The target is a TfoX/Sxy family protein from Pseudomonadota.

Target sequence: MANSLAGEVAYTLRGLGDVEVRRFFAGSSLRLGGVQFAFVMKGVLYLRVNDLTRGKFEDAGCKPFSYAGGDRKMTVASYYEAPADVMEDPSMLRRWVRDAHRAAIQAKSAGRRGWQRRAKRT

Starting nanobody, numbered sequentially along the chain: QVQLQESGGGLVQAGGSLRLSCAASGNILSVKPMGWYRQAPGKERELVASITSDGVTNYADSVKGRFTISRDNAKNTVYLQMNSLKPEDTAVYYCAAATRGLTARAARKPRLWQYWGQGTQVTVSS

Predicted starting complex, target first:
Amino acid sequence: MANSLAGEVAYTLRGLGDVEVRRFFAGSSLRLGGVQFAFVMKGVLYLRVNDLTRGKFEDAGCKPFSYAGGDRKMTVASYYEAPADVMEDPSMLRRWVRDAHRAAIQAKSAGRRGWQRRAKRT
Amino acid sequence: QVQLQESGGGLVQAGGSLRLSCAASGNILSVKPMGWYRQAPGKERELVASITSDGVTNYADSVKGRFTISRDNAKNTVYLQMNSLKPEDTAVYYCAAATRGLTARAARKPRLWQYWGQGTQVTVSS
């Protein structure tokens, strides 16, 4: 059986559009409109955050994704575990996913604007 | 598994103070928020206070300004300092721990807490 948490989340979110589940290292990524907004790793859903949304995750005691990189702990500050009540309430999950998708789109757009500003000045 | 052991309950006169302690043992790296619930006879169990591993606190309105939750991560222990105690605070106090982050609203839902102590009696006399 494939990763059932990612599939369950994608099904709950089907009203937002076509949510794709793809392999992502040892877990699954979730994409909407080709933009990754989340992933599942070791049975935990992680959502994309930005500076506007990180606080609500931290207030819930949620942690960013981390892994061992050699002899150091590597932290991925752009993805935080979803709180337990978000996972139980489809309306909350949908709202938190909309924020995550917006954060992911914003990060992609900021990268393009940075390149455009440098090129324009040259 | 995580085991939680409360201590510090007892009998106290109104206006007095007590400090409850809850020591966690076992798979303590899986523990995230910890908190205190209480249950008076004939009443539902209610959240008193919660605290995340980073020190973010949440209090029931009935105890704000009187009770203080704190956490010593090195000792895997959470404390509840209870000042200005009232007869209405009489209850069995339970320590609880969860393995996931909880919003303030979720912390009020007993079913989202995975581990519970056996409880300690607090009795506040007039």

All structures and outcomes here are computed predictions, and none has been tested experimentally.

## Variant 1: D54E and G101Y

The pair D54E and G101Y is worth a look because it is predicted to impair binding severely relative to the baseline, the best design so far. In the baseline, binder D54 in CDR2 forms a salt bridge with target K63, and G101 in CDR3 shares a backbone hydrogen bond with target A84. The variant has no reliable bound arrangement. Tyrosine may crowd the closely approaching backbones, but the longer acid could also contribute. Neither mutation is kept.

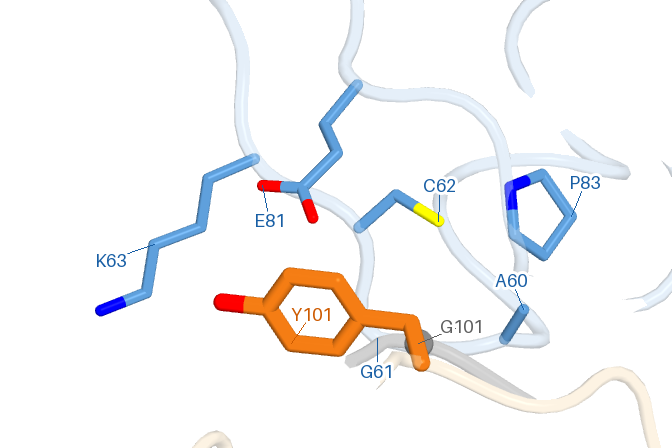
G101Y near target A60, G61, K63, E81 and P83, with the old side chain in gray, the new one in orange and target residues in blue. Here and below, any dashes link polar atoms that lie close in one sampled model; the text goes by what most predictions agree on, which may be fewer bonds.

## Variant 2: R105I

Under R105I, predicted binding is essentially unaffected. Neither arginine nor isoleucine at this CDR3 position makes a persistent contact with the target, which may explain why exchanging a charge for a hydrophobic group matters so little. The baseline retains R105.

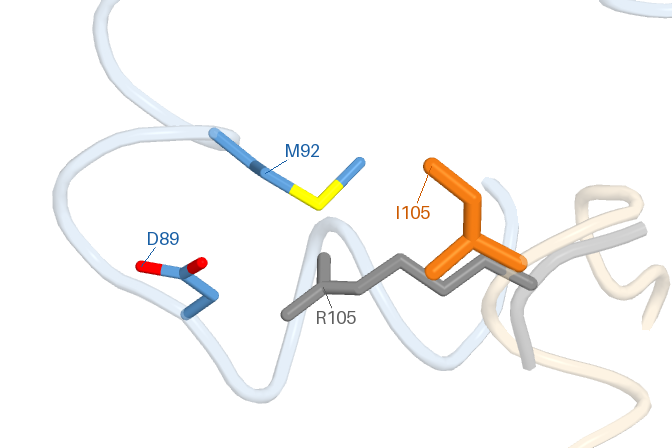
R105I with target D89 and M92.

## Variant 3: P33I

P33I can be regarded as an upgrade to predicted binding. This CDR1 position has no stable target contact before or after, but the neighboring binder residue K32 now packs against target K63. The benefit is probably indirect: removing the proline ring may relax the loop and let K32 settle onto the target. P33I enters the baseline.

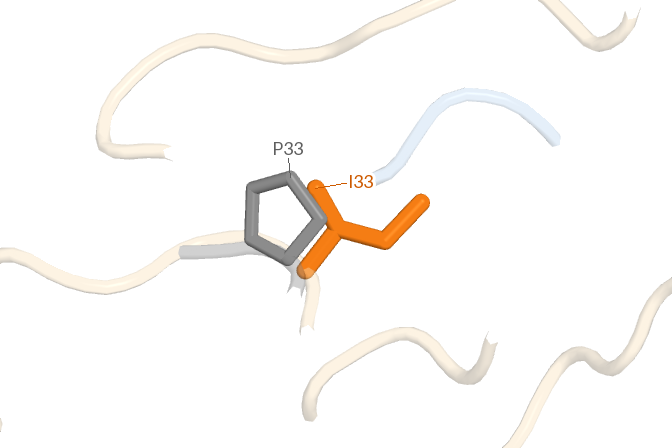
P33I, with no target residue close enough to be drawn.

## Variant 4: K32G

Put simply, K32G is expected to make the binder stick far less tightly. Binder K32 forms a salt bridge with E81, on a target strand, and packs against K63 in a target loop. Glycine loses the salt bridge and only grazes target G61 and K63. This suggests that the site needs a long, positively charged side chain, although glycine may also loosen CDR1. K32 is retained.

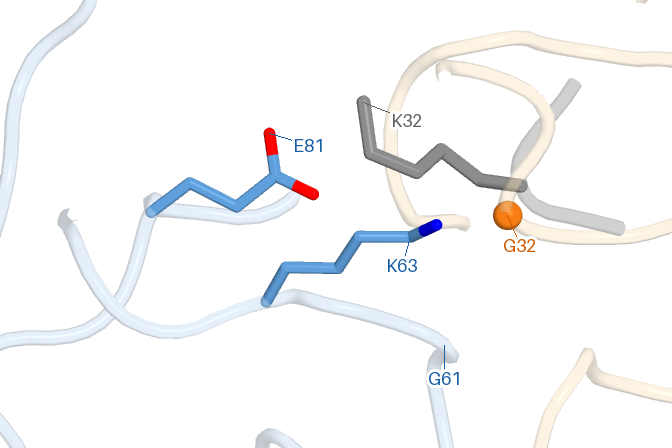
K32G with target G61, K63 and E81.

## Variant 5: V31I and L102I

With V31I and L102I, the computed affinity rises. Position 31 in CDR1 has no consistent target contact as either residue. Position 102 in CDR3 keeps its backbone hydrogen bond with target A60, and binder L112 gains packing against target D85. A subtle change in the seating of CDR3 is plausible, but the gain cannot be assigned to either mutation alone. Both are carried forward.

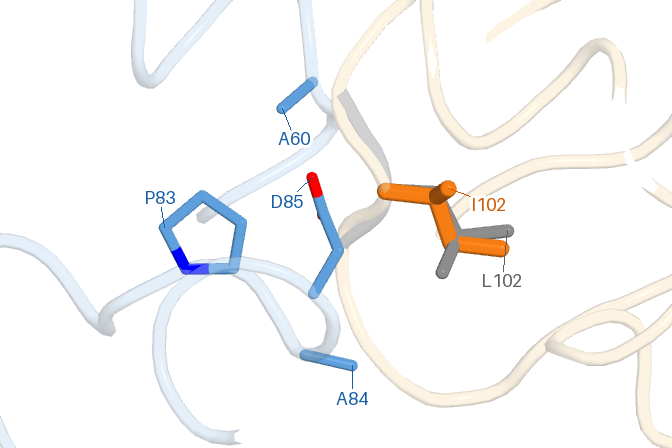
L102I with target A60, P83, A84 and D85.

## Variant 6: R111F

At first pass, R111F seems to hurt predicted binding. Binder R111 in CDR3 forms a salt bridge with E88 on a target helix. Phenylalanine cannot pair with the carboxylate and finds no lasting contact of its own, so the lost charge pair is a possible cause in this baseline. R111 stays.

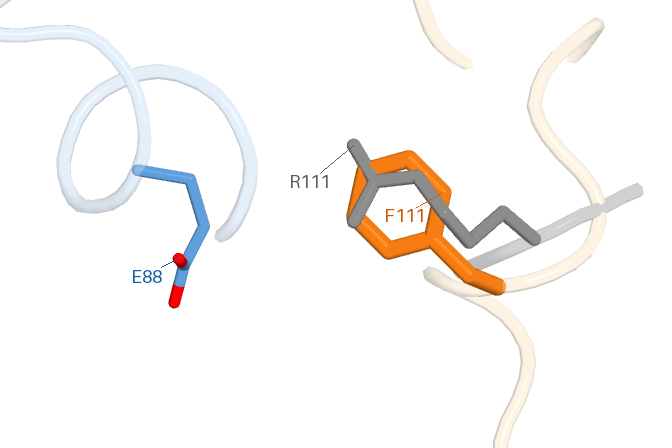
R111F with target E88.

## Variant 7: A106P

A106P merits attention because it impairs modelled binding. Binder A106 in CDR3 packs against target D85, whereas proline makes no regular contact with the target. Proline restricts the backbone and lacks an amide hydrogen, so it may distort the local shape that brings the small alanine side chain against D85. The mutation is dropped.

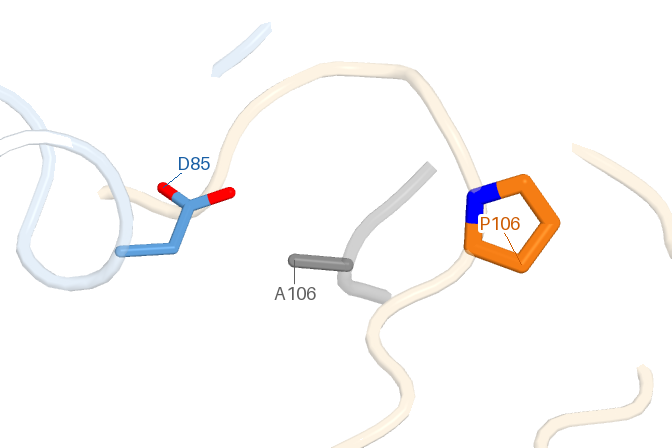
A106P with target D85.

## Variant 8: S53N and R100P

Under S53N and R100P, predicted binding is much worse. In CDR2, N53 preserves the hydrogen bond that S53 makes with target K63. In CDR3, P100 still packs against target A84 but loses the hydrogen bond from R100 to the backbone of target A82. That loss, or a stiffened backbone just before binder G101, points toward the proline, although the mutations are not tested separately. Neither is adopted.

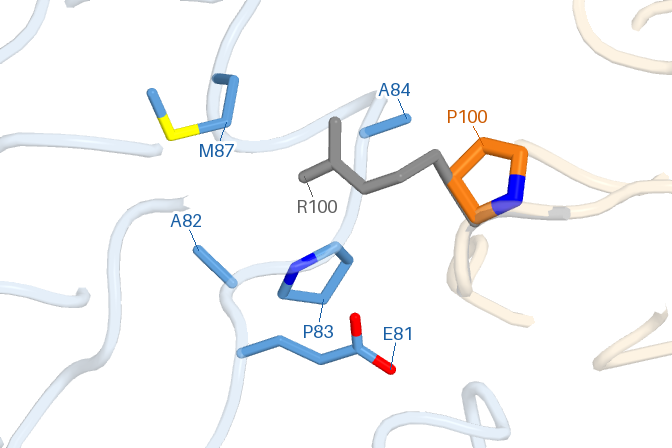
R100P with target E81, A82, P83, A84 and M87.

## Variant 9: I102A

I102A amounts to a major downgrade to predicted binding. The backbone hydrogen bond from binder position 102 to target A60 survives, so the identified contacts do not explain the decline. One inference is that isoleucine's hydrophobic bulk fills space near target A60 and P83, or supports the CDR3 conformation, in a way that a methyl group cannot. I102 remains.

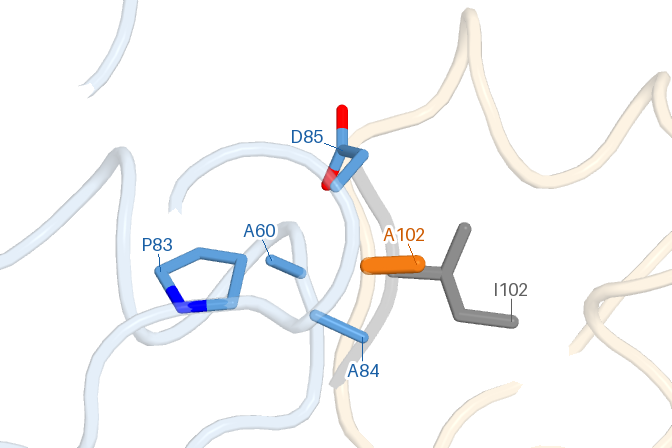
I102A with target A60, P83, A84 and D85.

## Variant 10: R100E and I102T

In short, R100E with I102T is predicted to make the binder hold the target far less tightly. In the baseline, binder R100 hydrogen bonds to the backbone of target A82 and packs against A84, while I102 bonds through its backbone to target A60. The variant cannot be placed on the target with confidence. Glutamate brings a negative charge toward target E81, and threonine makes position 102 smaller and more polar, so either could contribute. Both are discarded.

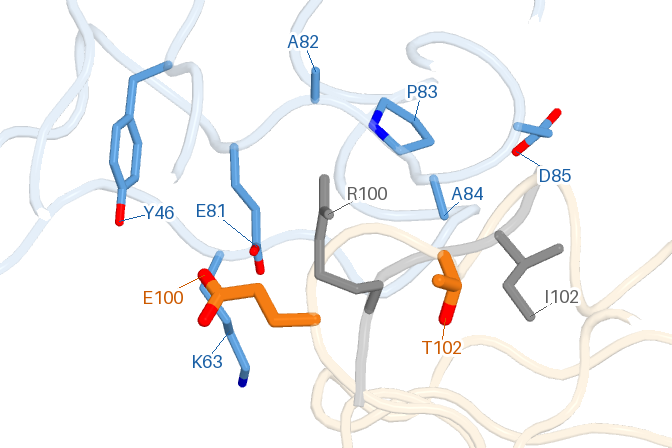
R100E and I102T laid onto the earlier design's pose, with target Y46, K63, E81, A82, P83, A84 and D85.

## Variant 11: K32R

With K32R, the predicted affinity increases. Arginine keeps the salt bridge with target E81 and the packing against K63, and adds packing against target G61. Its longer reach and broad guanidinium group seem to cover more of the target loop while preserving the charge pair, consistent with the poor result for glycine here. K32R joins the baseline.

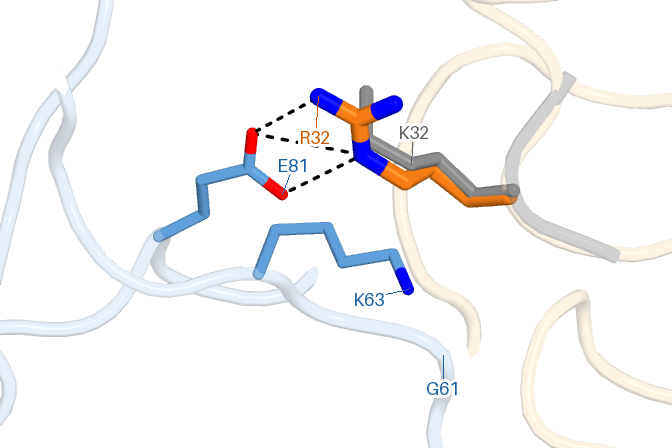
K32R with target G61, K63 and E81.

## Variant 12: I102T

On a quick assessment, I102T alone appears to weaken computed binding. The backbone hydrogen bond with target A60 again persists, leaving the contacts uninformative. Threonine is branched like isoleucine but smaller and polar, so this result and that for alanine suggest a preference for hydrophobic bulk. The decline is milder than in variant 10, which hints that R100E adds harm there, although the baselines differ. I102 is kept.

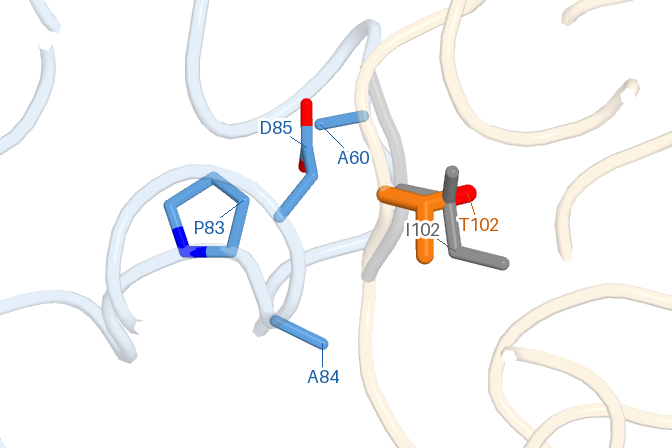
I102T with target A60, P83, A84 and D85.

## Variant 13: L112K

L112K is of interest because it leaves predicted binding about where it was. Binder L112 in CDR3 only brushes target D85 and E88. Lysine forms a salt bridge with E88, but binder R111 loses its own bridge to that residue. One charge pair appears simply to replace the other. The baseline keeps L112.

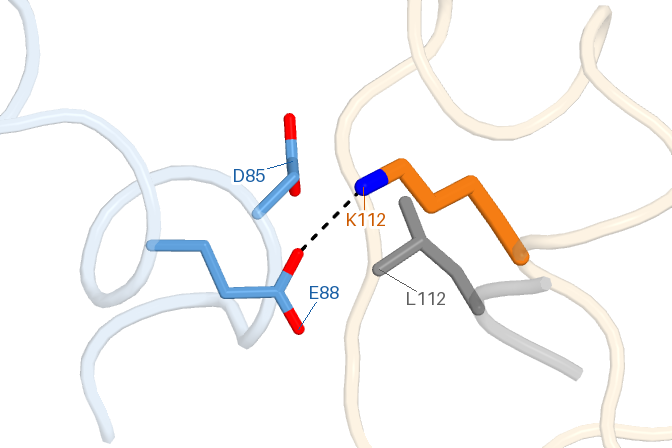
L112K with target D85 and E88.

## Variant 14: R111F

Under R111F, now applied to the baseline containing R32, modelled binding is roughly unchanged. As in variant 6, the salt bridge with target E88 disappears and phenylalanine makes no sustained contact. This time, however, binder R100 regains its hydrogen bond to the backbone of target A82, absent from the current baseline, and binder L112 packs against target A84. These gains may offset the loss, suggesting that the value of the salt bridge depends on context. The mutation is not adopted.

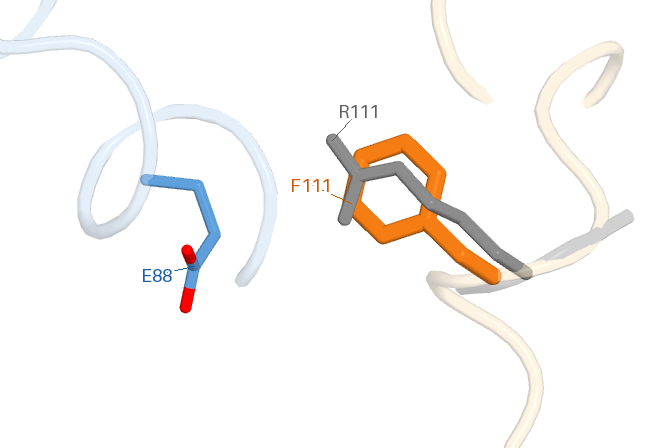
R111F with target E88.

## Variant 15: T52Q and L112H

T52Q with L112H represents a large downgrade to predicted binding. In CDR2, Q52 keeps the packing of T52 against target G61 and adds hydrogen bonds to the backbone of target D59 and G61. H112 packs against target D85, and binder R100 recovers its bond to target A82. However, binder D54 loses its salt bridge with target K63, V56 no longer packs against target D59, and R32 leaves target G61. The longer glutamine may displace its neighbors, though histidine's share is unresolved. Neither mutation is kept.

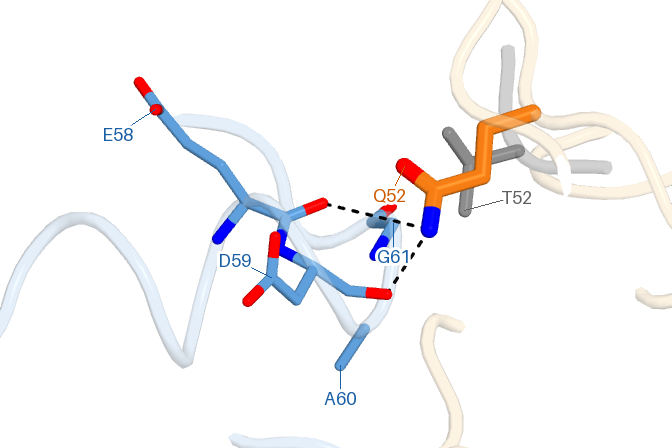
T52Q with target E58, D59, A60 and G61.

## Final design and target preferences

The best design is variant 11, which carries V31I, K32R, P33I and L102I. It has a confidently modelled interface and is predicted to bind far better than the starting nanobody.

Final sequence: QVQLQESGGGLVQAGGSLRLSCAASGNILSIRIMGWYRQAPGKERELVASITSDGVTNYADSVKGRFTISRDNAKNTVYLQMNSLKPEDTAVYYCAAATRGITARAARKPRLWQYWGQGTQVTVSS

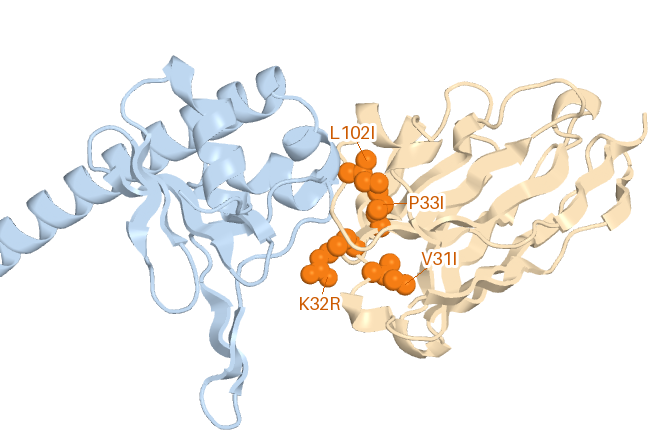
The final complex, with the target in pale blue, the binder in pale orange and side chains that differ from the start as orange spheres.

The predictions favor a long, positive side chain at binder position 32, with arginine the best tried, pairing with target E81 and covering G61 and K63. Isoleucine is preferred to proline beside it at 33. In CDR2, they favor keeping the compact T52 and V56 against target G61 and D59, and the polar S53 and acidic D54 at target K63, although none of these is tested alone.

In CDR3, binder G101 and I102 form backbone hydrogen bonds with target A84 and A60, and position 102 appears to need a bulky hydrophobic side chain. Binder T103, never varied, hydrogen bonds to target D85 and packs against P83, D85 and W96, while alanine suits the contact from position 106 to D85. Target E88 accepts a positive partner from position 111 or 112, with no predicted gain from supplying both. Position 105 tolerates isoleucine, and its arginine lies near the like-charged target R95 in the final model.

The predictions disfavor glycine at 32, alanine or threonine at 102, and proline at 106. Less certainly, because they appear only in paired mutations, they argue against proline or glutamate at 100, tyrosine at 101, and longer side chains in CDR2, where new hydrogen bonds may come at the cost of the existing fit.